# Redesigning a minibinder against TsaE

The target is the tRNA threonylcarbamoyladenosine biosynthesis protein TsaE, from Gammaproteobacteria.

Target sequence: MSVESAEANSVFLSDDATTERLGRLVQDAVTPSSSRWVVFLRGDLGAGKTTLVRGLMRGFGYDGAVKSPTFTLVEPYESDEYHVYHFDLYRLVDPEELEFVGLEDYLDAELPSTLILIEWPERGGSALPGADIEIDLEVTGTARRARLTGRSVKGLEAVASILSQRTVLGD

Starting binder: GEREREREREERRERRMLRILSYNLDRALSALYALLGIPNNPRGYLRGPVSIEDAIEAIEMVIDQAERLYDFVRRNRR

Predicted complex (target, then binder):
Amino acid sequence: MSVESAEANSVFLSDDATTERLGRLVQDAVTPSSSRWVVFLRGDLGAGKTTLVRGLMRGFGYDGAVKSPTFTLVEPYESDEYHVYHFDLYRLVDPEELEFVGLEDYLDAELPSTLILIEWPERGGSALPGADIEIDLEVTGTARRARLTGRSVKGLEAVASILSQRTVLGD
Amino acid sequence: GEREREREREERRERRMLRILSYNLDRALSALYALLGIPNNPRGYLRGPVSIEDAIEAIEMVIDQAERLYDFVRRNRR
């Protein structure tokens, strides 16, 4: 893949606040649907994945601590208005662990407004569902760059919507 | 009907939350057992020497996960 094609779907993230604003744009793009969403978050340690999730959760109105569940595998955020499950597969050794936490239950099409966020999805292999949106975060000097890829019809629409609002992210 | 489907969704949500919170506690305990040098399963997760700082983090995680499970069970007691 050429650098030029990657830049078409890329946004520059100058600091943590900007990364959090991208998270809020993602939350806004997935909220109108009453269906299930799967978002993959890729990038090395320190690339901003958890910062992005924090911004997303702030968009839902959640004001508590947001940390990657690296040891626990999954962090549930449940309220009357949203159902968000944040996975971190960094320490996943055996994909069968995903069966133990009942990943298939989160994929139930009857659950309204369910959002599944998966950090380090490459560790999950074929045990994972297909994503609607993939976000690749890369460190660039003291900043970050995010590349957004839609993987389903609704994912493509959501990515287009997010990118149409990139001026909210600033420079 | 609609009421029956809503009841079934609520029951599945409760089972899902119990599974998540129980598994999280199990993972936190596994991290602590690895620190103490106690084998807790044959897969050997989190094996190896850990620092005092890692021990504190593992203990705090166990406390946090136990409290979350307790609160959920207590709130859904009936």

Every structure and outcome we discuss is a computed prediction, not a measurement.

## Leu46 to Phe, Glu57 to Gln

Leu46 to Phe in the binder's loop, with Glu57 to Gln in helix 2: probably a neutral change. One swap adds an aromatic ring and the other removes a charge. Neither design docks convincingly, so we have no contacts to compare, and the start remains our working design.

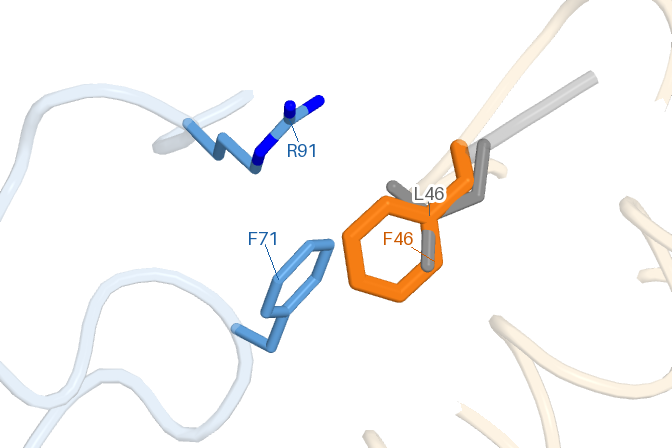
Leu46 to Phe beside target Phe71 and Arg91, with the old side chain gray, the new one orange and target residues blue. The close-ups each come from a single predicted structure, whose polar contacts are dashed; some don't hold up in repeat predictions, and the text doesn't count them.

## Ile20 to Leu, Arg43 to Tyr

Against the working design, the variant with Ile20 to Leu in helix 1 and Arg43 to Tyr in the loop ranks about equally for predicted binding. It does find a pose: Leu20 rests against the target's hydrophobic Val74, Pro76 and Tyr106, while Tyr43 grazes target Glu97. Those contacts bring no clear gain, and we keep neither swap.

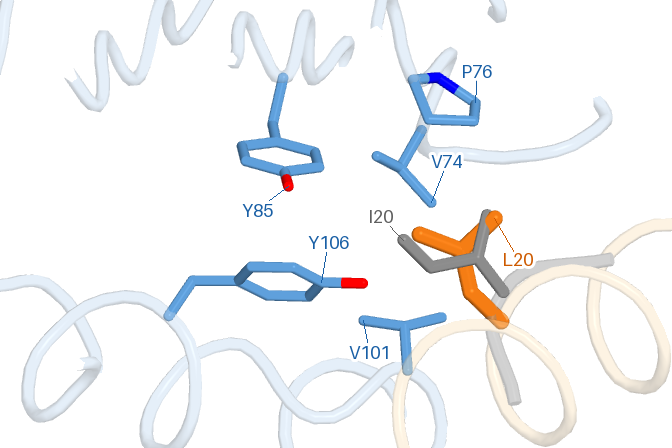
Ile20 to Leu, with target Val74, Pro76 and Tyr106.

## Met17 to Arg, Arg27 to Gln

Predicted affinity following Met17 to Arg and Arg27 to Gln, both in helix 1, decreases. A positive charge moves along the helix and a hydrophobic side chain disappears. With neither design reliably placed, contacts cannot explain the drop, and we set both swaps aside.

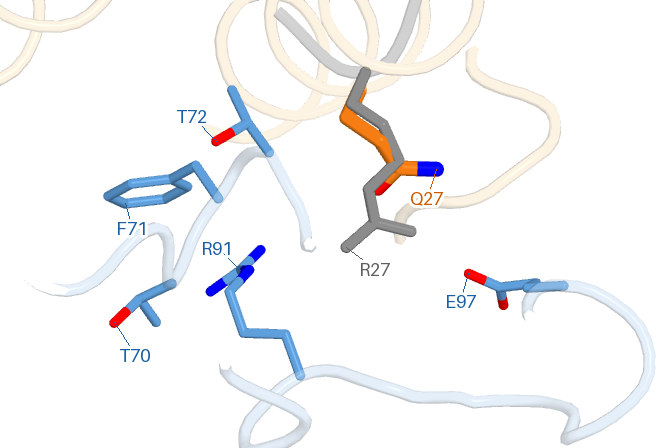
Arg27 to Gln, with target Phe71, Thr72 and Glu97.

## Arg27 to Asn, Leu46 to Tyr

All told, the variant with Arg27 to Asn in helix 1 and Leu46 to Tyr in the loop is expected to bind much as before. Again we remove a charge and add a ring, and again the docking is uncertain. The start stays.

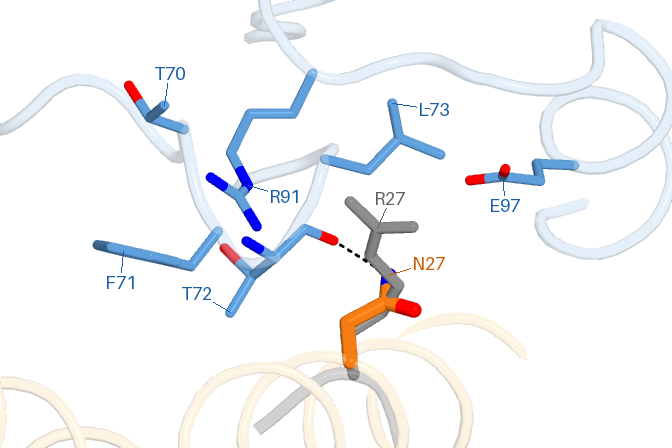
Arg27 to Asn, with target Phe71, Thr72 and Glu97.

## Asn40 to Gly, Gly44 to Ala

Consider Asn40 to Gly and Gly44 to Ala, both in the loop. Predicted affinity is raised, and this becomes our working design. The binder now has a credible pose, yet Gly40 makes no lasting contact and Ala44 only brushes target Glu97. Glycine frees a backbone and alanine restricts it, so the pair may work by reshaping the loop.

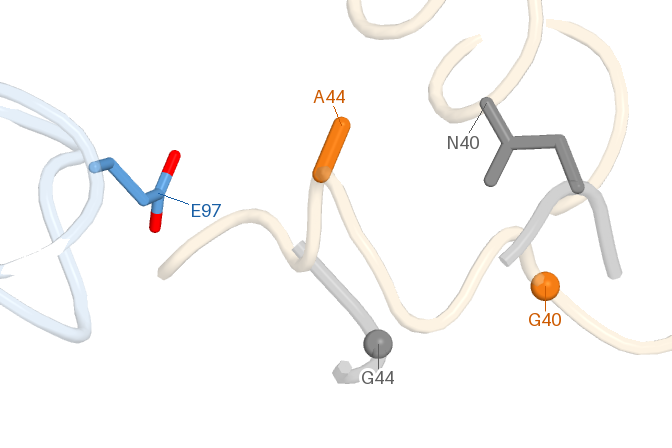
Gly44 to Ala and Asn40 to Gly, with target Glu97 and the old binder laid onto the new pose.

## Arg19 to Leu, Val50 to Ile

Arg19 to Leu in helix 1, with Val50 to Ile in the loop: probably a much worse binder. Arg19 lies against target Val101 and forms a salt bridge with Asp105, while Val50 meets target Phe71. After the swaps, the pose is no longer dependable. Leucine cannot pair with a carboxylate, which makes it a suspect, and we keep neither change.

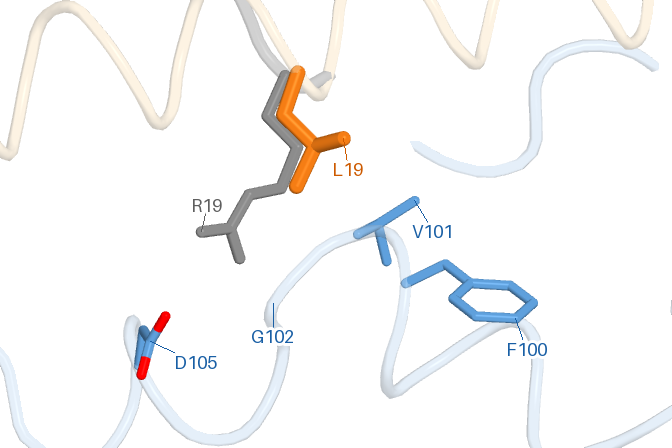
Arg19 to Leu, with target Val101 and Asp105.

## Pro49 to Glu, Met61 to Arg

The variant with Pro49 to Glu in the loop and Met61 to Arg in helix 2 ranks below the working design for predicted binding. Pro49's backbone hydrogen-bonds to target Arg91, and Met61 leans on target Lys67 and Pro69. The variant has no settled pose. Losing proline may loosen the loop, or arginine may repel Lys67. We discard both.

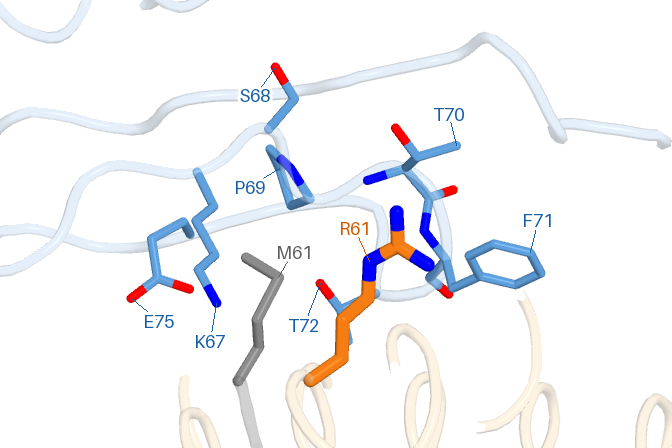
Met61 to Arg near target Lys67 and Pro69, with the variant laid onto the earlier pose.

## Ala58 to Leu, Met61 to Glu

Modelled affinity following Ala58 to Leu and Met61 to Glu, both in helix 2, decreases. Ala58's contact with target Phe71 and Met61's with Lys67 and Pro69 give way to uncertain docking, so we move on unchanged. Both charges have now fared poorly at position 61, which may prefer a hydrophobic side chain, though neither is tested alone.

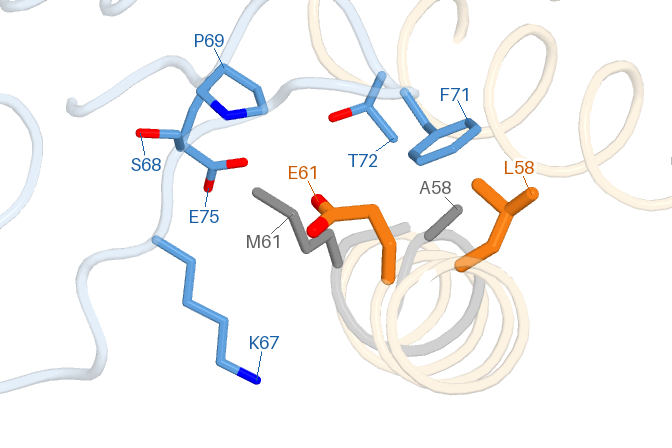
Met61 to Glu and Ala58 to Leu near target Lys67, Pro69 and Phe71, with the variant laid onto the earlier pose.

## Arg19 to Lys, Asp54 to Asn

All told, the variant with Arg19 to Lys in helix 1 and Asp54 to Asn in helix 2 is predicted to bind more weakly. These conservative swaps alter two salt bridges, from Arg19 to target Asp105 and from Asp54 to target Arg91. Lysine offers fewer hydrogen bonds, and asparagine has no charge. Either could explain why the pose becomes unreliable, and neither stays.

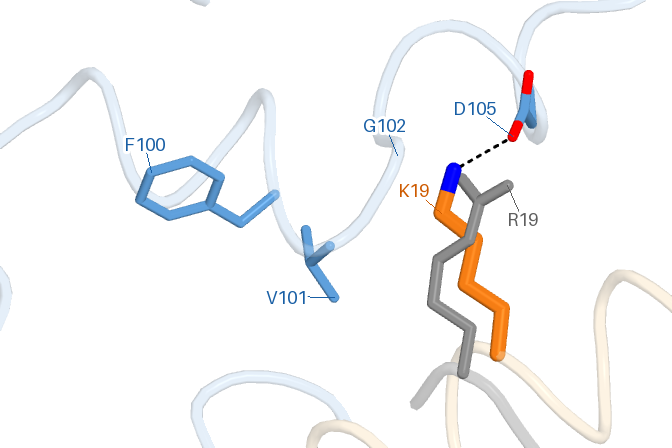
Arg19 to Lys, with target Val101 and Asp105.

## Tyr45 to Gln, Val50 to Ile

Consider the loop swaps Tyr45 to Gln and Val50 to Ile. Predicted affinity is raised, and we carry both forward. Gln45 keeps tyrosine's contact with target Val93 and adds a backbone hydrogen bond to Glu97, although binder Gly48 loses one to target Arg91. Ile50, like valine, sits against target Phe71. So isoleucine is tolerated here, which strengthens our earlier suspicion of Leu19.

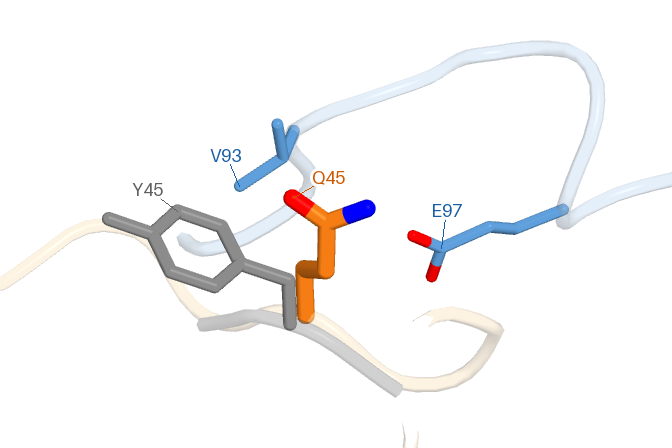
Tyr45 to Gln, with target Val93 and Glu97.

## Arg43 to Ile, Glu57 to Lys

Arg43 to Ile in the loop, with Glu57 to Lys in helix 2: probably a far worse binder. Arg43 rests on target Phe100 and Glu57 just reaches target Lys67, but the variant cannot be placed with confidence. Lys57 may repel Lys67, or branched isoleucine may suit the loop poorly. We drop both.

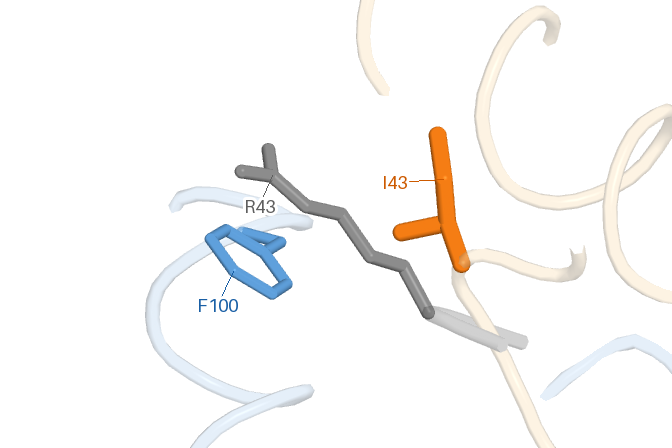
Arg43 to Ile, with target Phe100.

## Leu21 to Tyr, Ala58 to Ile

The variant with Leu21 to Tyr in helix 1 and Ala58 to Ile in helix 2 ranks higher for predicted binding, and becomes the working design. Leu21 has no consistent partner, whereas Tyr21 brushes target Pro76. Ile58 turns alanine's glancing contact with target Phe71 into real packing, plausibly filling space beside the ring.

Other binder residues shift too. Met17 gains target Pro76, Leu46 gains Arg91, and Arg27 trades Phe71 for a hydrogen bond to Thr72's backbone, while Met61 leaves Lys67 and Pro69.

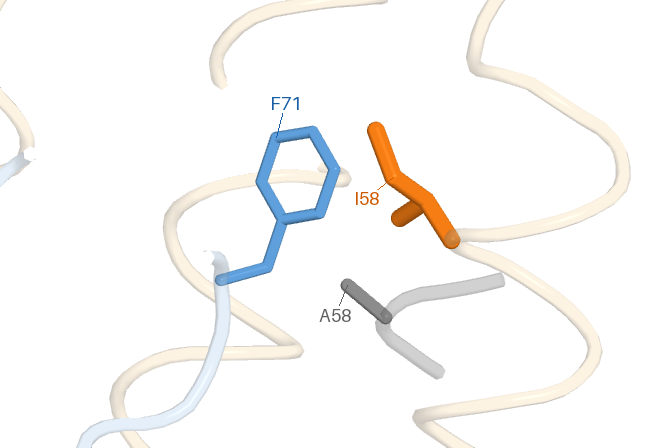
Ala58 to Ile beside target Phe71, with the old binder laid onto the new pose.

## Arg13 to Gln, Gln45 to Asp

Predicted affinity following Arg13 to Gln in helix 1 and Gln45 to Asp in the loop decreases sharply. Arg13 lies against target Glu78, and Gln13 hydrogen-bonds to Glu78 and Tyr85, but binder Arg16 loses its bonds to both. Asp45 gives up target Val93 and Glu97, and binder Arg27 loses its bond to Thr72. A more negative binder may suit this acidic surface poorly. We keep neither swap.

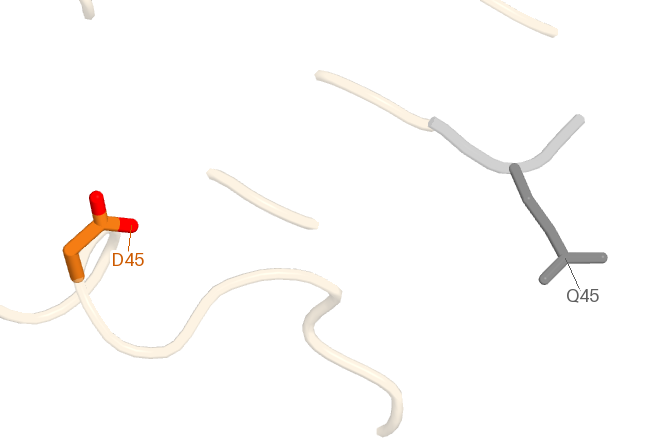
Gln45 to Asp, with the old binder laid onto the new pose and no target residue close enough to draw.

## Arg43 to Lys, Arg68 to Tyr

All told, the variant with Arg43 to Lys in the loop and Arg68 to Tyr in helix 2 is expected to bind more strongly, and we adopt it. The swapped residues don't explain why: Lys43 only skims target Glu97 and Phe100, and Tyr68 forfeits arginine's salt bridge to target Glu75. The gain may lie elsewhere, since binder Arg19 and Ala28 add hydrogen bonds to the backbones of target Phe100 and Phe71, respectively.

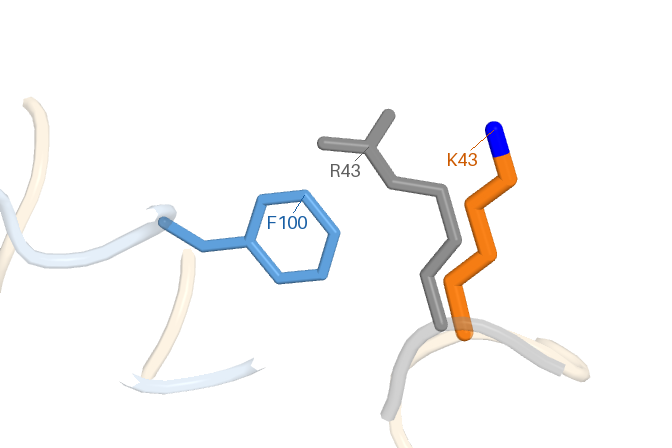
Arg43 to Lys, with target Phe100.

## Arg19 to Leu, Tyr68 to Arg

Consider Arg19 to Leu in helix 1 and Tyr68 to Arg in helix 2. Predicted affinity is lowered, so the working design stands. Arg68 recovers its salt bridge to target Glu75. Leu19 still touches target Phe100 and Val101, but loses the salt bridge to Asp105 and the hydrogen bonds to the backbones of Glu99 and Phe100. Arginine's polar tip seems to supply what hydrophobic contact alone cannot.

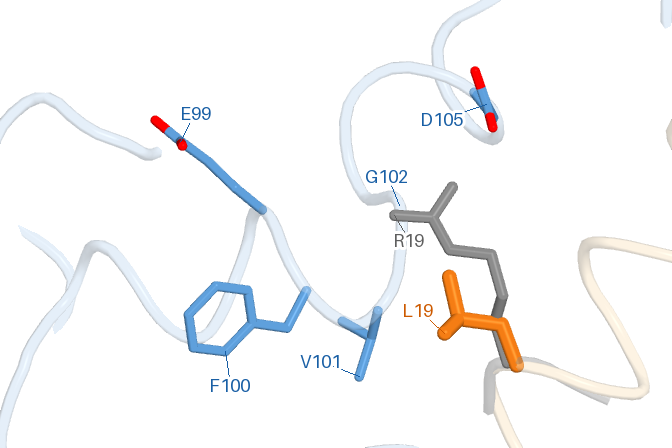
Arg19 to Leu, with target Glu99, Phe100, Val101 and Asp105.

## Asn24 to Ser, Asp54 to Phe

Asn24 to Ser in helix 1, with Asp54 to Phe in helix 2: probably a much worse binder. Asn24 hydrogen-bonds to the backbones of target Leu73 and Val74, and Asp54 adjoins target Phe71. The variant loses any trustworthy pose. Serine may be too short for those bonds, or phenylalanine too bulky beside Phe71. Neither is kept.

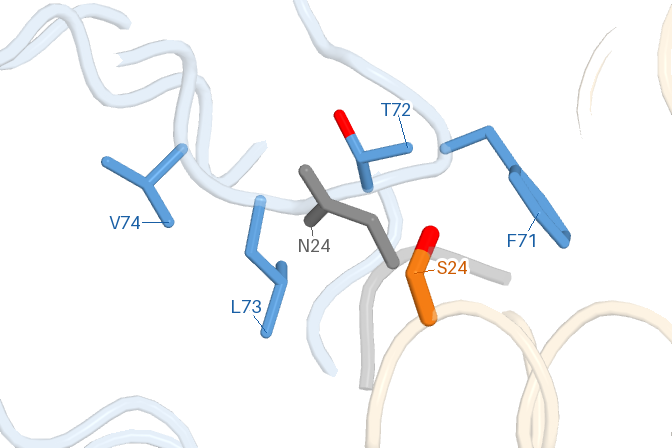
Asn24 to Ser, with target Thr72, Leu73 and Val74.

## The final design

The best design carries Tyr21, Gly40, Lys43, Ala44, Gln45, Ile50, Ile58 and Tyr68. It is predicted to bind far better than the start, with a confidently modelled interface.

Final binder: GEREREREREERRERRMLRIYSYNLDRALSALYALLGIPGNPKAQLRGPISIEDAIEIIEMVIDQAEYLYDFVRRNRR

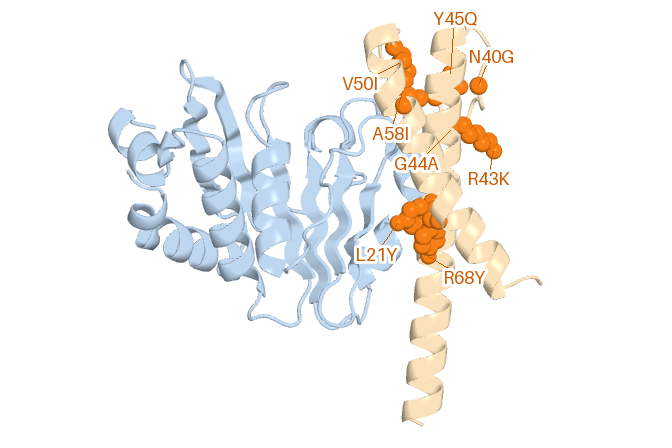
The final complex, with the target pale blue, the binder pale orange and the changed side chains as orange spheres.

## What TsaE wants from a binder

The predictions favor a first helix that brings arginines to the target's acidic residues: Arg12 to Glu110, Arg13 and Arg16 to Glu78, Arg19 to Asp105, and Arg27 to Glu97. Between them, binder Met17, Ile20 and Tyr23 cover hydrophobic ground that includes target Pro76, Val74 and Phe100, while Asn24's amide bonds to the target backbone.

They also favor enclosing target Phe71 with aliphatic side chains, here Ala31, Leu46, Ile50 and Ile58. The binder's loop holds target Arg91 through backbone hydrogen bonds from Arg47 and Pro49, and does well with Gly40 and Ala44.

Because the swaps come in pairs, our cautions are inferences. The predictions argue against replacing Arg19, shortening Asn24, removing Pro49, or putting a charge at position 61, aspartate at 45, lysine at 57 or a bulky ring at 54.